Editing a minibinder against an archaeal MPN domain-containing protein

The surface covered by the binder was a hydrophobic patch formed by two helices of the target, an archaeal MPN domain-containing protein. Arginines lined its rim, and a basic loop near the target's N terminus lay to one side. The binder was a three-helix miniprotein of 71 residues.

Target sequence: MSKMEKVNYHTKRYPKGSDMYTIKEHNGEKVSSPEAAAKVFQDAMVGLDNEREHFFCLSVNTKNGQKSLDIISIGSLNANIVHPREVFYAAISNRAAAIIVAHNHPSGDPNPSQNDVDISRKLMETSRIIGIELYDHIIFGPERFLSLKEQNLLM

Starting binder: MTEEEKEFEKEMKEAKKFMKRLINRMSEKDLEKLLKILEEEEEELDEDSEIGKFFRMFKKLAKEKLKELKQ

Here is the predicted structure of the unmutated complex.
């Protein structure tokens, strides 16, 4: 897709005034590796403000086919506040079998901050209780990415 | 009813079915943890927001299931 659509789909209703919205309706393309997931998120950044952190939730079906790519929050260069409730609101609304979350670092350096690790831990705890698996947390820039699962930081 | 309203209602019915499926897979211990989280989050949520309404429904379904398991 050469142009990313920024659309609040009427089948899902996010709070007015929030940063939450759906970027892309599902096309069923499989996401079966961190590299494939990173490509999805990197492509979604085309047309978005690279000076800001964006936190994404990609909902997938039981075959790892893409169901929905949603923005959960948009932050300043120094902070991105993510609550599990917004992530799982999106995931449940999409009837996700599992999710992959991601955020960009405007610097392009994908190394996680302690805050990034803490967010992943909170999301993992919630995912275990709710029963929607959290496959990975991808941190990315335009050219690079880091999978917290591959770094043994998805706990 | 508009086409958008019909589609939204259809999606909400499917989301409720999905919530029930999630809850039916939860252990009594998991339901107790979920309810604790939802009750703590309730203090910070706008009751009239879409997210608030959504999690109030989730909480109701979880309470009903927990009551069933404790019989």
């Amino acid at each position: 897709m050469s142009k990313m659509e920024k659309v609040n789909y009427h089948t899902k209703r996010y709070p007015k005034g929030s940063d939450m919205y759906t970027i892309k309706e599902h096309n069923g393309e499989k996401v079966s590796s961190p590299e494939a997931a990173a490509k999805v998120f990197q492509d979604a950044m085309v047309g978005l403000d690279n000076e800001r952190e964006h936190f994404f939730c990609l909902s997938v079906n039981t075959k790892n086919g893409q169901k929905s790519l949603d923005i959960i929050s948009i932050g300043s260069l120094n902070a991105n506040i993510v609550h599990p409730r917004e992530v799982f609101y999106a995931a449940i609304s999409n009837r996700a079998a599992a999710i992959i979350v991601a955020h960009n670092h405007p610097s392009g350096d994908p190394n996680p901050s302690q805050n990034d690790v803490d967010i992943s831990r909170k999301l993992m705890e919630t995912s275990r209780i709710i029963g929607i698996e959290l496959y990975d947390h991808i941190i990315f820039g335009p050219e690079r990415f880091l999978s917290l699962k591959e770094q043994n930081l998805l706990m | 009813m508009t086409e958008e309203e019909k589609e939204f209602e259809k999606e909400m019915k499917e989301a409720k079915k999905f919530m029930k499926r999630l809850i039916n897979r939860m252990s009594e211990k998991d339901l107790e943890k979920l309810l604790k989280i939802l009750e703590e989050e309730e203090e910070e949520l706008d009751e009239d927001s879409e997210i608030g309404k959504f999690f109030r429904m989730f909480k109701k379904l979880a309470k009903e299931k927990l009551k069933e398991l404790k019989q």

All structures and outcomes here were predicted by a model, and none was checked by experiment. In each round a script edited the incumbent, meaning the best design so far.

Round 1 combined p.Phe8Met and p.Phe54Asn. Binder Phe8, in helix 1, had rested against target Arg13, and Phe54, in helix 3, against target Tyr89 and Ile92. The result was a large predicted loss, and both edits were dropped. The binder shifted, with Met8 finding no lasting partner and Asn54 hydrogen bonding to target Ser93. A small amide was probably a poor substitute for a ring covering hydrophobic surface, although either edit could have contributed.

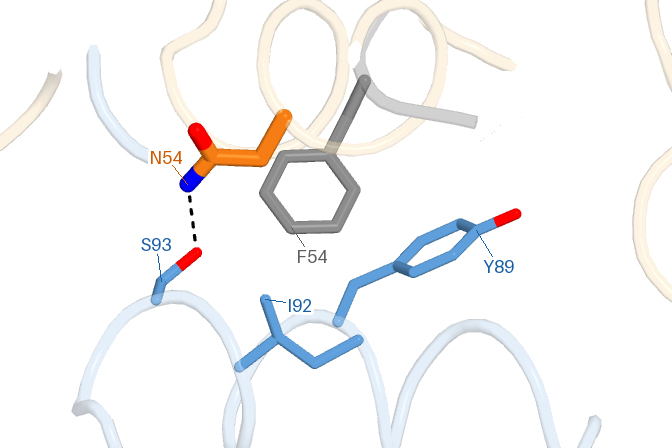
The p.Phe54Asn edit near target Tyr89, Ile92 and Ser93, with the old side chain gray, the new one orange and target residues blue. These views use one predicted model apiece and draw its polar contacts as dashes; the text counts only contacts that most of the models share.

Round 2 made p.Glu4Trp and p.Glu11Ile in helix 1. Glu4 had no regular partner, while Glu11 touched target Thr11 and formed a salt bridge with Arg95. The variant scored below the incumbent and was set aside. Trp4 lay against target Lys12 and Ile11 against Arg13. Removing the charge at position 11 may have cost something, even though binder Glu14 took over the pairing with target Arg95.

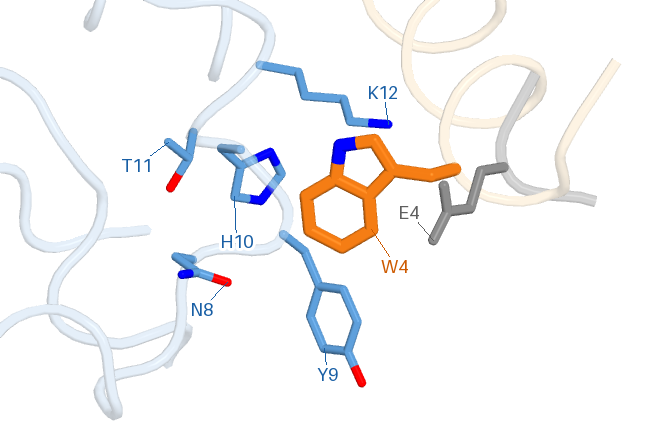
The p.Glu4Trp edit beside the target stretch from Asn8 to Lys12.

Round 3 tried p.Glu7His in helix 1 and p.Glu50Tyr in helix 3. Glu7 had grazed target Thr11, and Glu50 had leaned on Arg13. Predicted affinity was about level, so the starting design stayed. Tyr50 reached target Lys12 and Arg13, but His7 held no contact, and binder Phe8 and Glu11 slipped off target Arg13 and Thr11. Contacts along this loop seemed simply to have been traded.

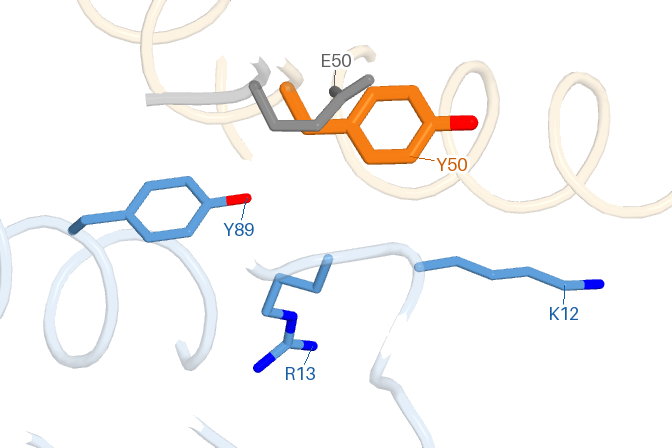
The p.Glu50Tyr edit with target Lys12, Arg13 and Tyr89.

Round 4 introduced p.Leu22Glu and p.Leu34Val. Leu22, in helix 1, had sat against target Ile92 and Ile132, and Leu34, in helix 2, against Ile129. By the model, this variant was far less likely to bind, and it was discarded. It could not be placed reliably on the target, leaving no new contacts to read. Burying a carboxylate among isoleucines was a plausible cause, perhaps compounded by the shorter reach of valine.

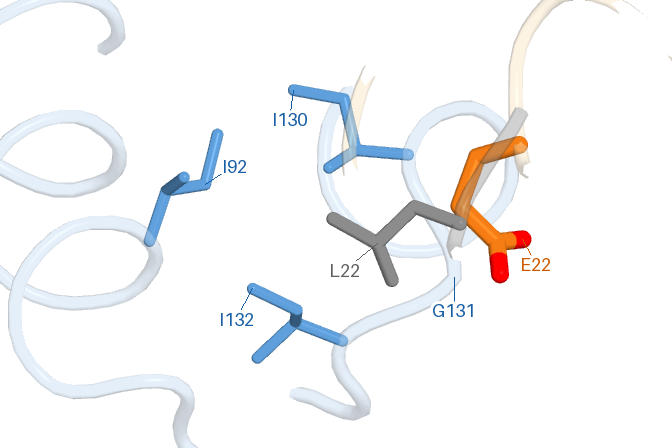
The p.Leu22Glu edit with target Ile92, Ile130, Gly131 and Ile132.

Round 5 paired p.Glu14Ala with p.Glu50Met. Glu14, in helix 1, had touched target Arg95, and Glu50 had touched Arg13. The pair scored about even with the incumbent and was not kept. Ala14 only brushed target Arg95, while Met50 met Arg13 and Pro15. Binder Phe8 and Glu11 again lost their hold on target Arg13 and Thr11, possibly offsetting the added contact.

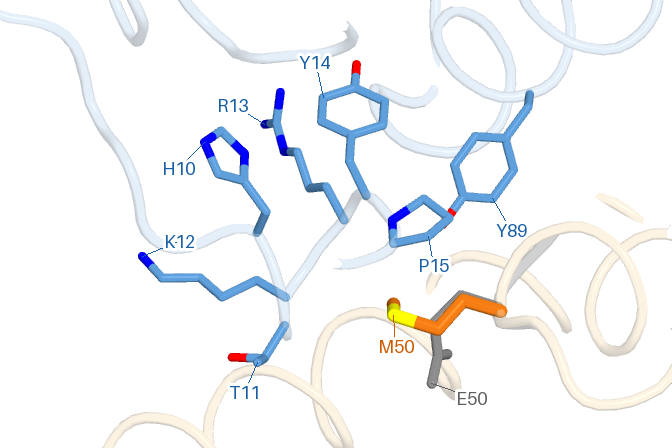
The p.Glu50Met edit beside target Tyr89 and the stretch from His10 to Pro15.

Round 6 made p.Phe18Leu and p.Leu34Lys. Phe18, in helix 1, had nestled among target Ile92, Arg95 and Ile132, and Leu34 had met Ile129. Predicted affinity fell sharply, and the incumbent stood. No dependable bound arrangement emerged. Leucine may have underfilled the ring's space, and lysine would have brought charge to a nonpolar spot, but their effects could not be separated.

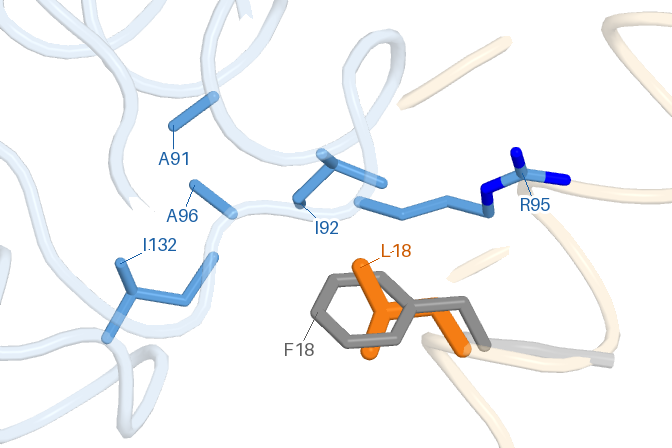
The p.Phe18Leu edit with target Ile92, Arg95, Ala96 and Ile132.

Round 7 made p.Phe18Tyr and p.Phe55Tyr. Phe18 had the same neighbours as before, and Phe55, in helix 3, had lain against target Arg85 and Tyr89. This brought a predicted gain, and the variant became the incumbent. Tyr18 kept target Ile92 and Arg95, let go of Ile132 and hydrogen bonded to the backbone of Ala96. Tyr55 stayed against target Arg85 and Tyr89 and hydrogen bonded to their backbone. The likely benefit was that the rings remained while their hydroxyls reached main-chain polar groups, though neither tyrosine was tried alone.

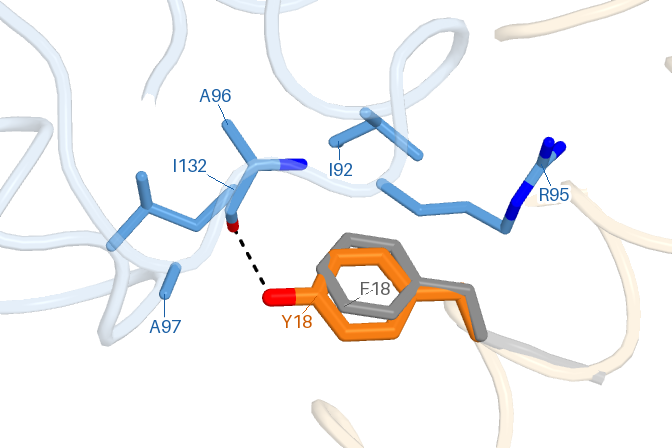
The p.Phe18Tyr edit with target Ile92, Arg95, Ala96, Ala97 and Ile132.

Round 8 tested p.Leu22Ile and p.Glu50Asn. Leu22 had contacted target Ile92 and Ile132, while Glu50 in this incumbent only skimmed Tyr89. The prediction hardly moved, and neither edit was adopted. Ile22 touched target Ile92 and Ile130, Asn50 hydrogen bonded to the backbone of target Lys12, and binder Glu11 lost its salt bridge. Isoleucine presumably preserved the hydrophobic character that suited position 22.

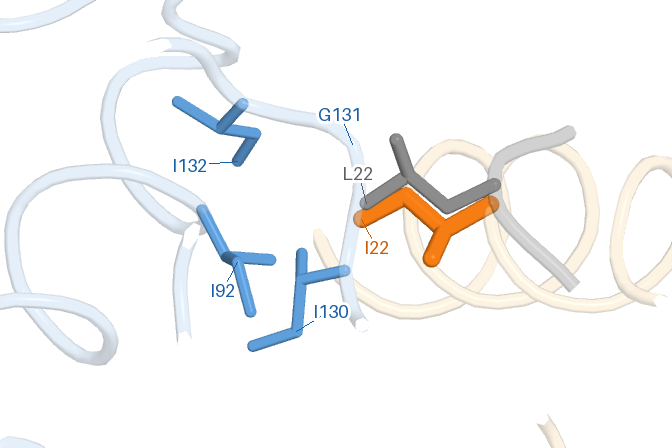
The p.Leu22Ile edit with target Ile92, Ile130, Gly131 and Ile132.

Round 9 combined p.Met26Ile and p.Ile51Met. Met26, in the loop after helix 1, had touched target Ile130, and Ile51, in helix 3, had touched Tyr89. The variant scored above the incumbent and replaced it. Ile26 kept the same partner, whereas Met51 spread across target Pro15, Arg85, Glu86 and Tyr89. The longer, flexible methionine may have filled that recess more fully, although a contribution from Ile26 could not be excluded.

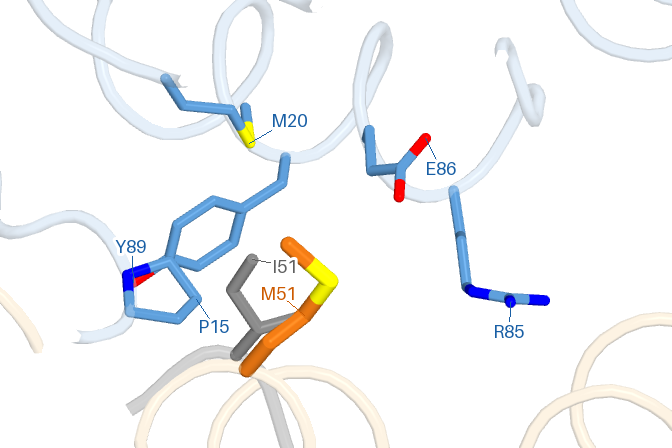
The p.Ile51Met edit with target Pro15, Met20, Arg85, Glu86 and Tyr89.

Round 10 tried p.Glu14Asn and p.Glu50Asp. Glu14 had made only glancing contact with target Arg95, and Glu50 now formed a salt bridge with Arg13. There was no clear predicted gain or loss, so the incumbent remained. Asn14 stayed marginal and Asp50 kept the salt bridge, suggesting that either acid could reach the arginine.

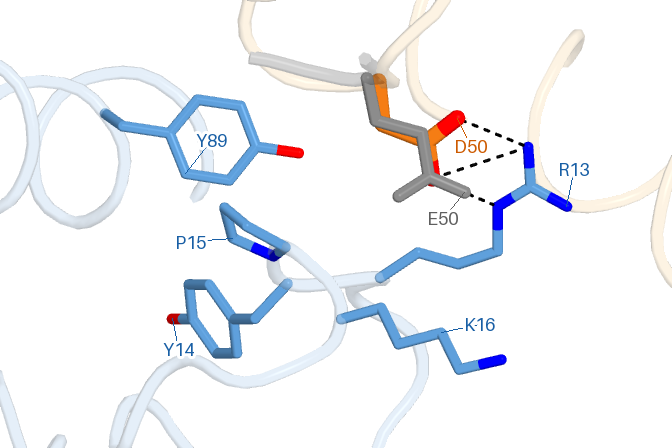
The p.Glu50Asp edit beside target Tyr89 and the stretch from Arg13 to Lys16.

Round 11 introduced p.Arg25Lys and p.Glu44Leu. Arg25, in helix 1, had just reached target Gly131, and Glu44, in helix 2, had formed a salt bridge with Arg85. The variant scored level with the incumbent and was not retained. Lys25 had no persistent contact, and Leu44 merely grazed target Arg85. That bridge appeared dispensable, perhaps because binder Glu41 paired with the same arginine.

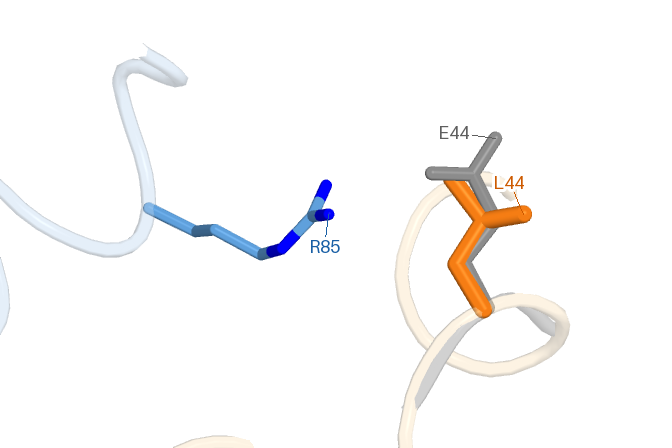
The p.Glu44Leu edit beside target Arg85.

Round 12 paired p.Glu11Val with p.Phe54Trp. Glu11 had lain against target Arg13 and hydrogen bonded to its backbone, and Phe54 had covered Tyr89 and Ile92. Predicted affinity fell, and both edits were dropped. Val11 still touched target Arg13 but lacked the hydrogen bond. Trp54 kept the old ring's partners, yet binder Ile26 lost target Ile130, Met51 lost target Arg85, and Tyr55 lost its bond to target Tyr89. The bulkier indole may have nudged the interface apart, and valine's low helix propensity may also have mattered.

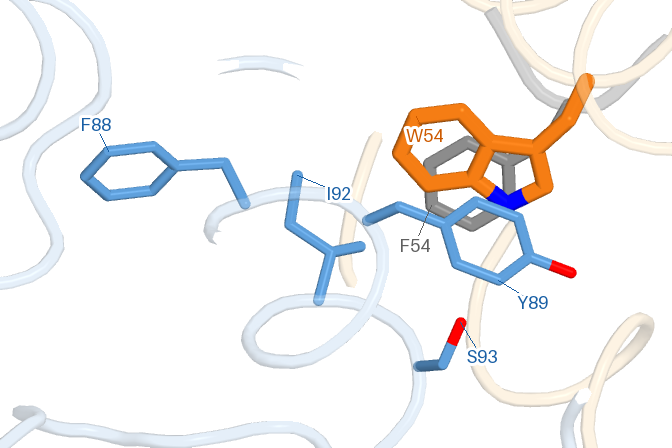
The p.Phe54Trp edit with target Phe88, Tyr89, Ile92 and Ser93.

Round 13 made p.Glu41Trp and p.Glu50Asp. Glu41, in helix 2, had rested on target Arg85 in a salt bridge, and Glu50 had paired with Arg13. By the model, the variant was more likely to bind, and both edits were carried forward. Trp41 lay against target Pro84, Arg85 and Thr126, and binder Glu44 also settled against that arginine. Asp50 kept its bridge and pressed against target Arg13. Since p.Glu50Asp had been part of a neutral pair in round 10, the broad indole surface was the likelier source of the gain, though it was never isolated.

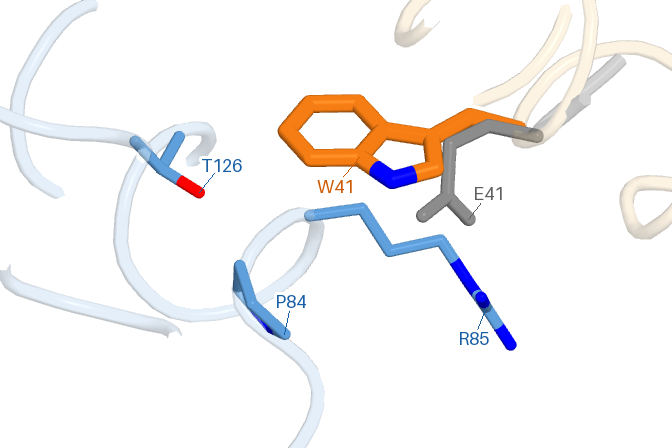
The p.Glu41Trp edit with target Pro84, Arg85 and Thr126.

Round 14 tested p.Leu22Pro and p.Asp30Glu. Leu22 had sat against target Ile92 and Ile132, and Asp30, in helix 2, had lightly brushed Arg128 and Ile129. The variant scored far below the incumbent and was discarded. Neither new residue held a contact, and the binder moved, pulling its Tyr18 and Met19 off target Ile92 and breaking the bond to target Ala96. Proline probably distorted helix 1 as well as removing leucine's hydrophobic bulk.

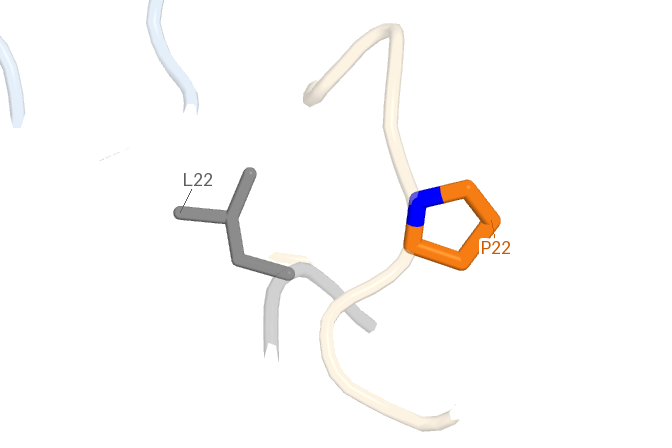
The p.Leu22Pro edit, with the old binder laid onto the new pose and no target residue near enough to draw.

Round 15 combined p.Arg25Met and p.Glu44Asp. Arg25 had been at the fringe of target Gly131, and Glu44 had lain along Arg85 in a salt bridge. Predicted affinity held roughly steady, and the incumbent stayed. Met25 found no stable partner, while Asp44 kept the bridge without the close packing. As in round 11, both positions seemed tolerant.

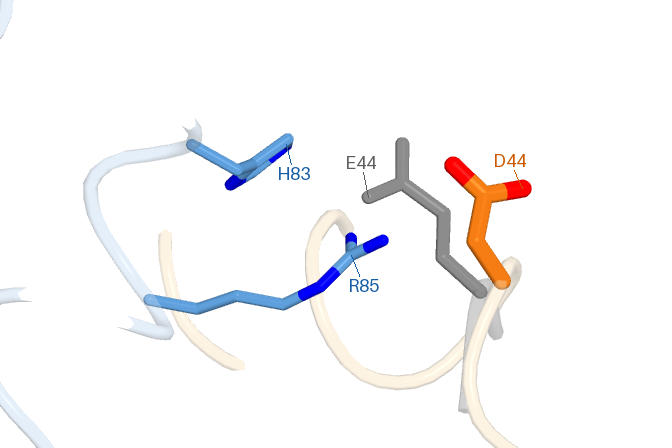
The p.Glu44Asp edit with target His83 and Arg85.

Round 16 made p.Leu22Gln and p.Asp50Glu. Leu22 had contacted target Ile92 and Ile132, and Asp50 had rested on Arg13 in a salt bridge. The outcome was a predicted loss, and the edits were not kept. Gln22 exchanged the isoleucine contacts for a hydrogen bond to the backbone of target Gly131, and binder Ile26 lost target Ile130, although binder Tyr18 and Trp41 picked up contacts. Glu50 behaved like Asp50, so the polar amide in a hydrophobic site was the more probable cause.

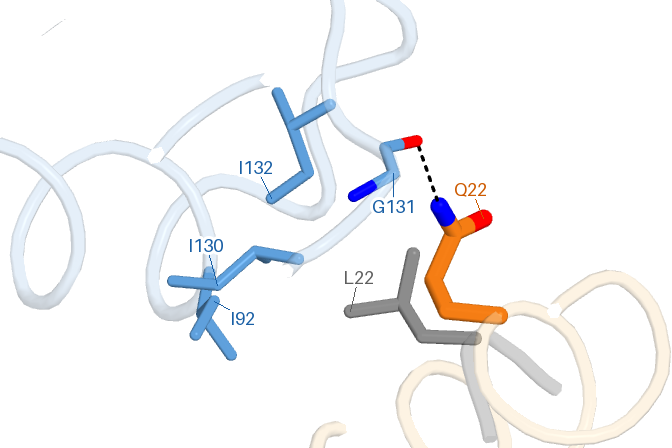
The p.Leu22Gln edit with target Ile92, Ile130, Gly131 and Ile132.

The best design overall came from round 13 and carried p.Phe18Tyr, p.Met26Ile, p.Glu41Trp, p.Glu50Asp, p.Ile51Met and p.Phe55Tyr. It scored far above the starting binder, and its interface was predicted with confidence.

Final binder: MTEEEKEFEKEMKEAKKYMKRLINRISEKDLEKLLKILEEWEEELDEDSDMGKFYRMFKKLAKEKLKELKQ

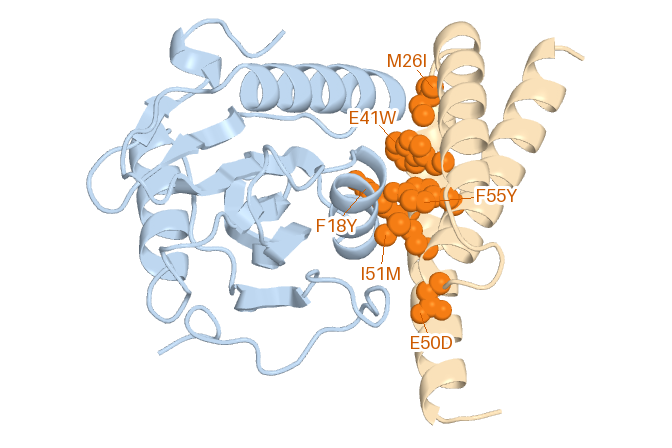
The whole final complex, with the target pale blue, the binder pale orange and side chains that differ from the start as orange spheres.

The predictions favored a binder that kept target Ile92, Ile129, Ile130 and Ile132 under nonpolar side chains, here binder Met19, Leu22, Ile26, Leu34, Ile37, Phe54 and Phe58, with isoleucine also tolerated at 22. Around that core they favored tyrosines at binder positions 18 and 55 that bonded to the target backbone, a long flexible hydrophobe at 51, and a broad aromatic at 41 over target Pro84 and Arg85. Binder positions 14, 25, 44 and 50 accepted varied chemistry. Because edits came in pairs, each of these preferences remained an inference. The changes to avoid, by the model, were a charged or polar residue or proline at 22, a smaller or charged residue at 34, loss of the ring at 18, and a small polar or oversized residue at 54, with weaker evidence against replacing binder Phe8 or putting a branched hydrophobe at 11.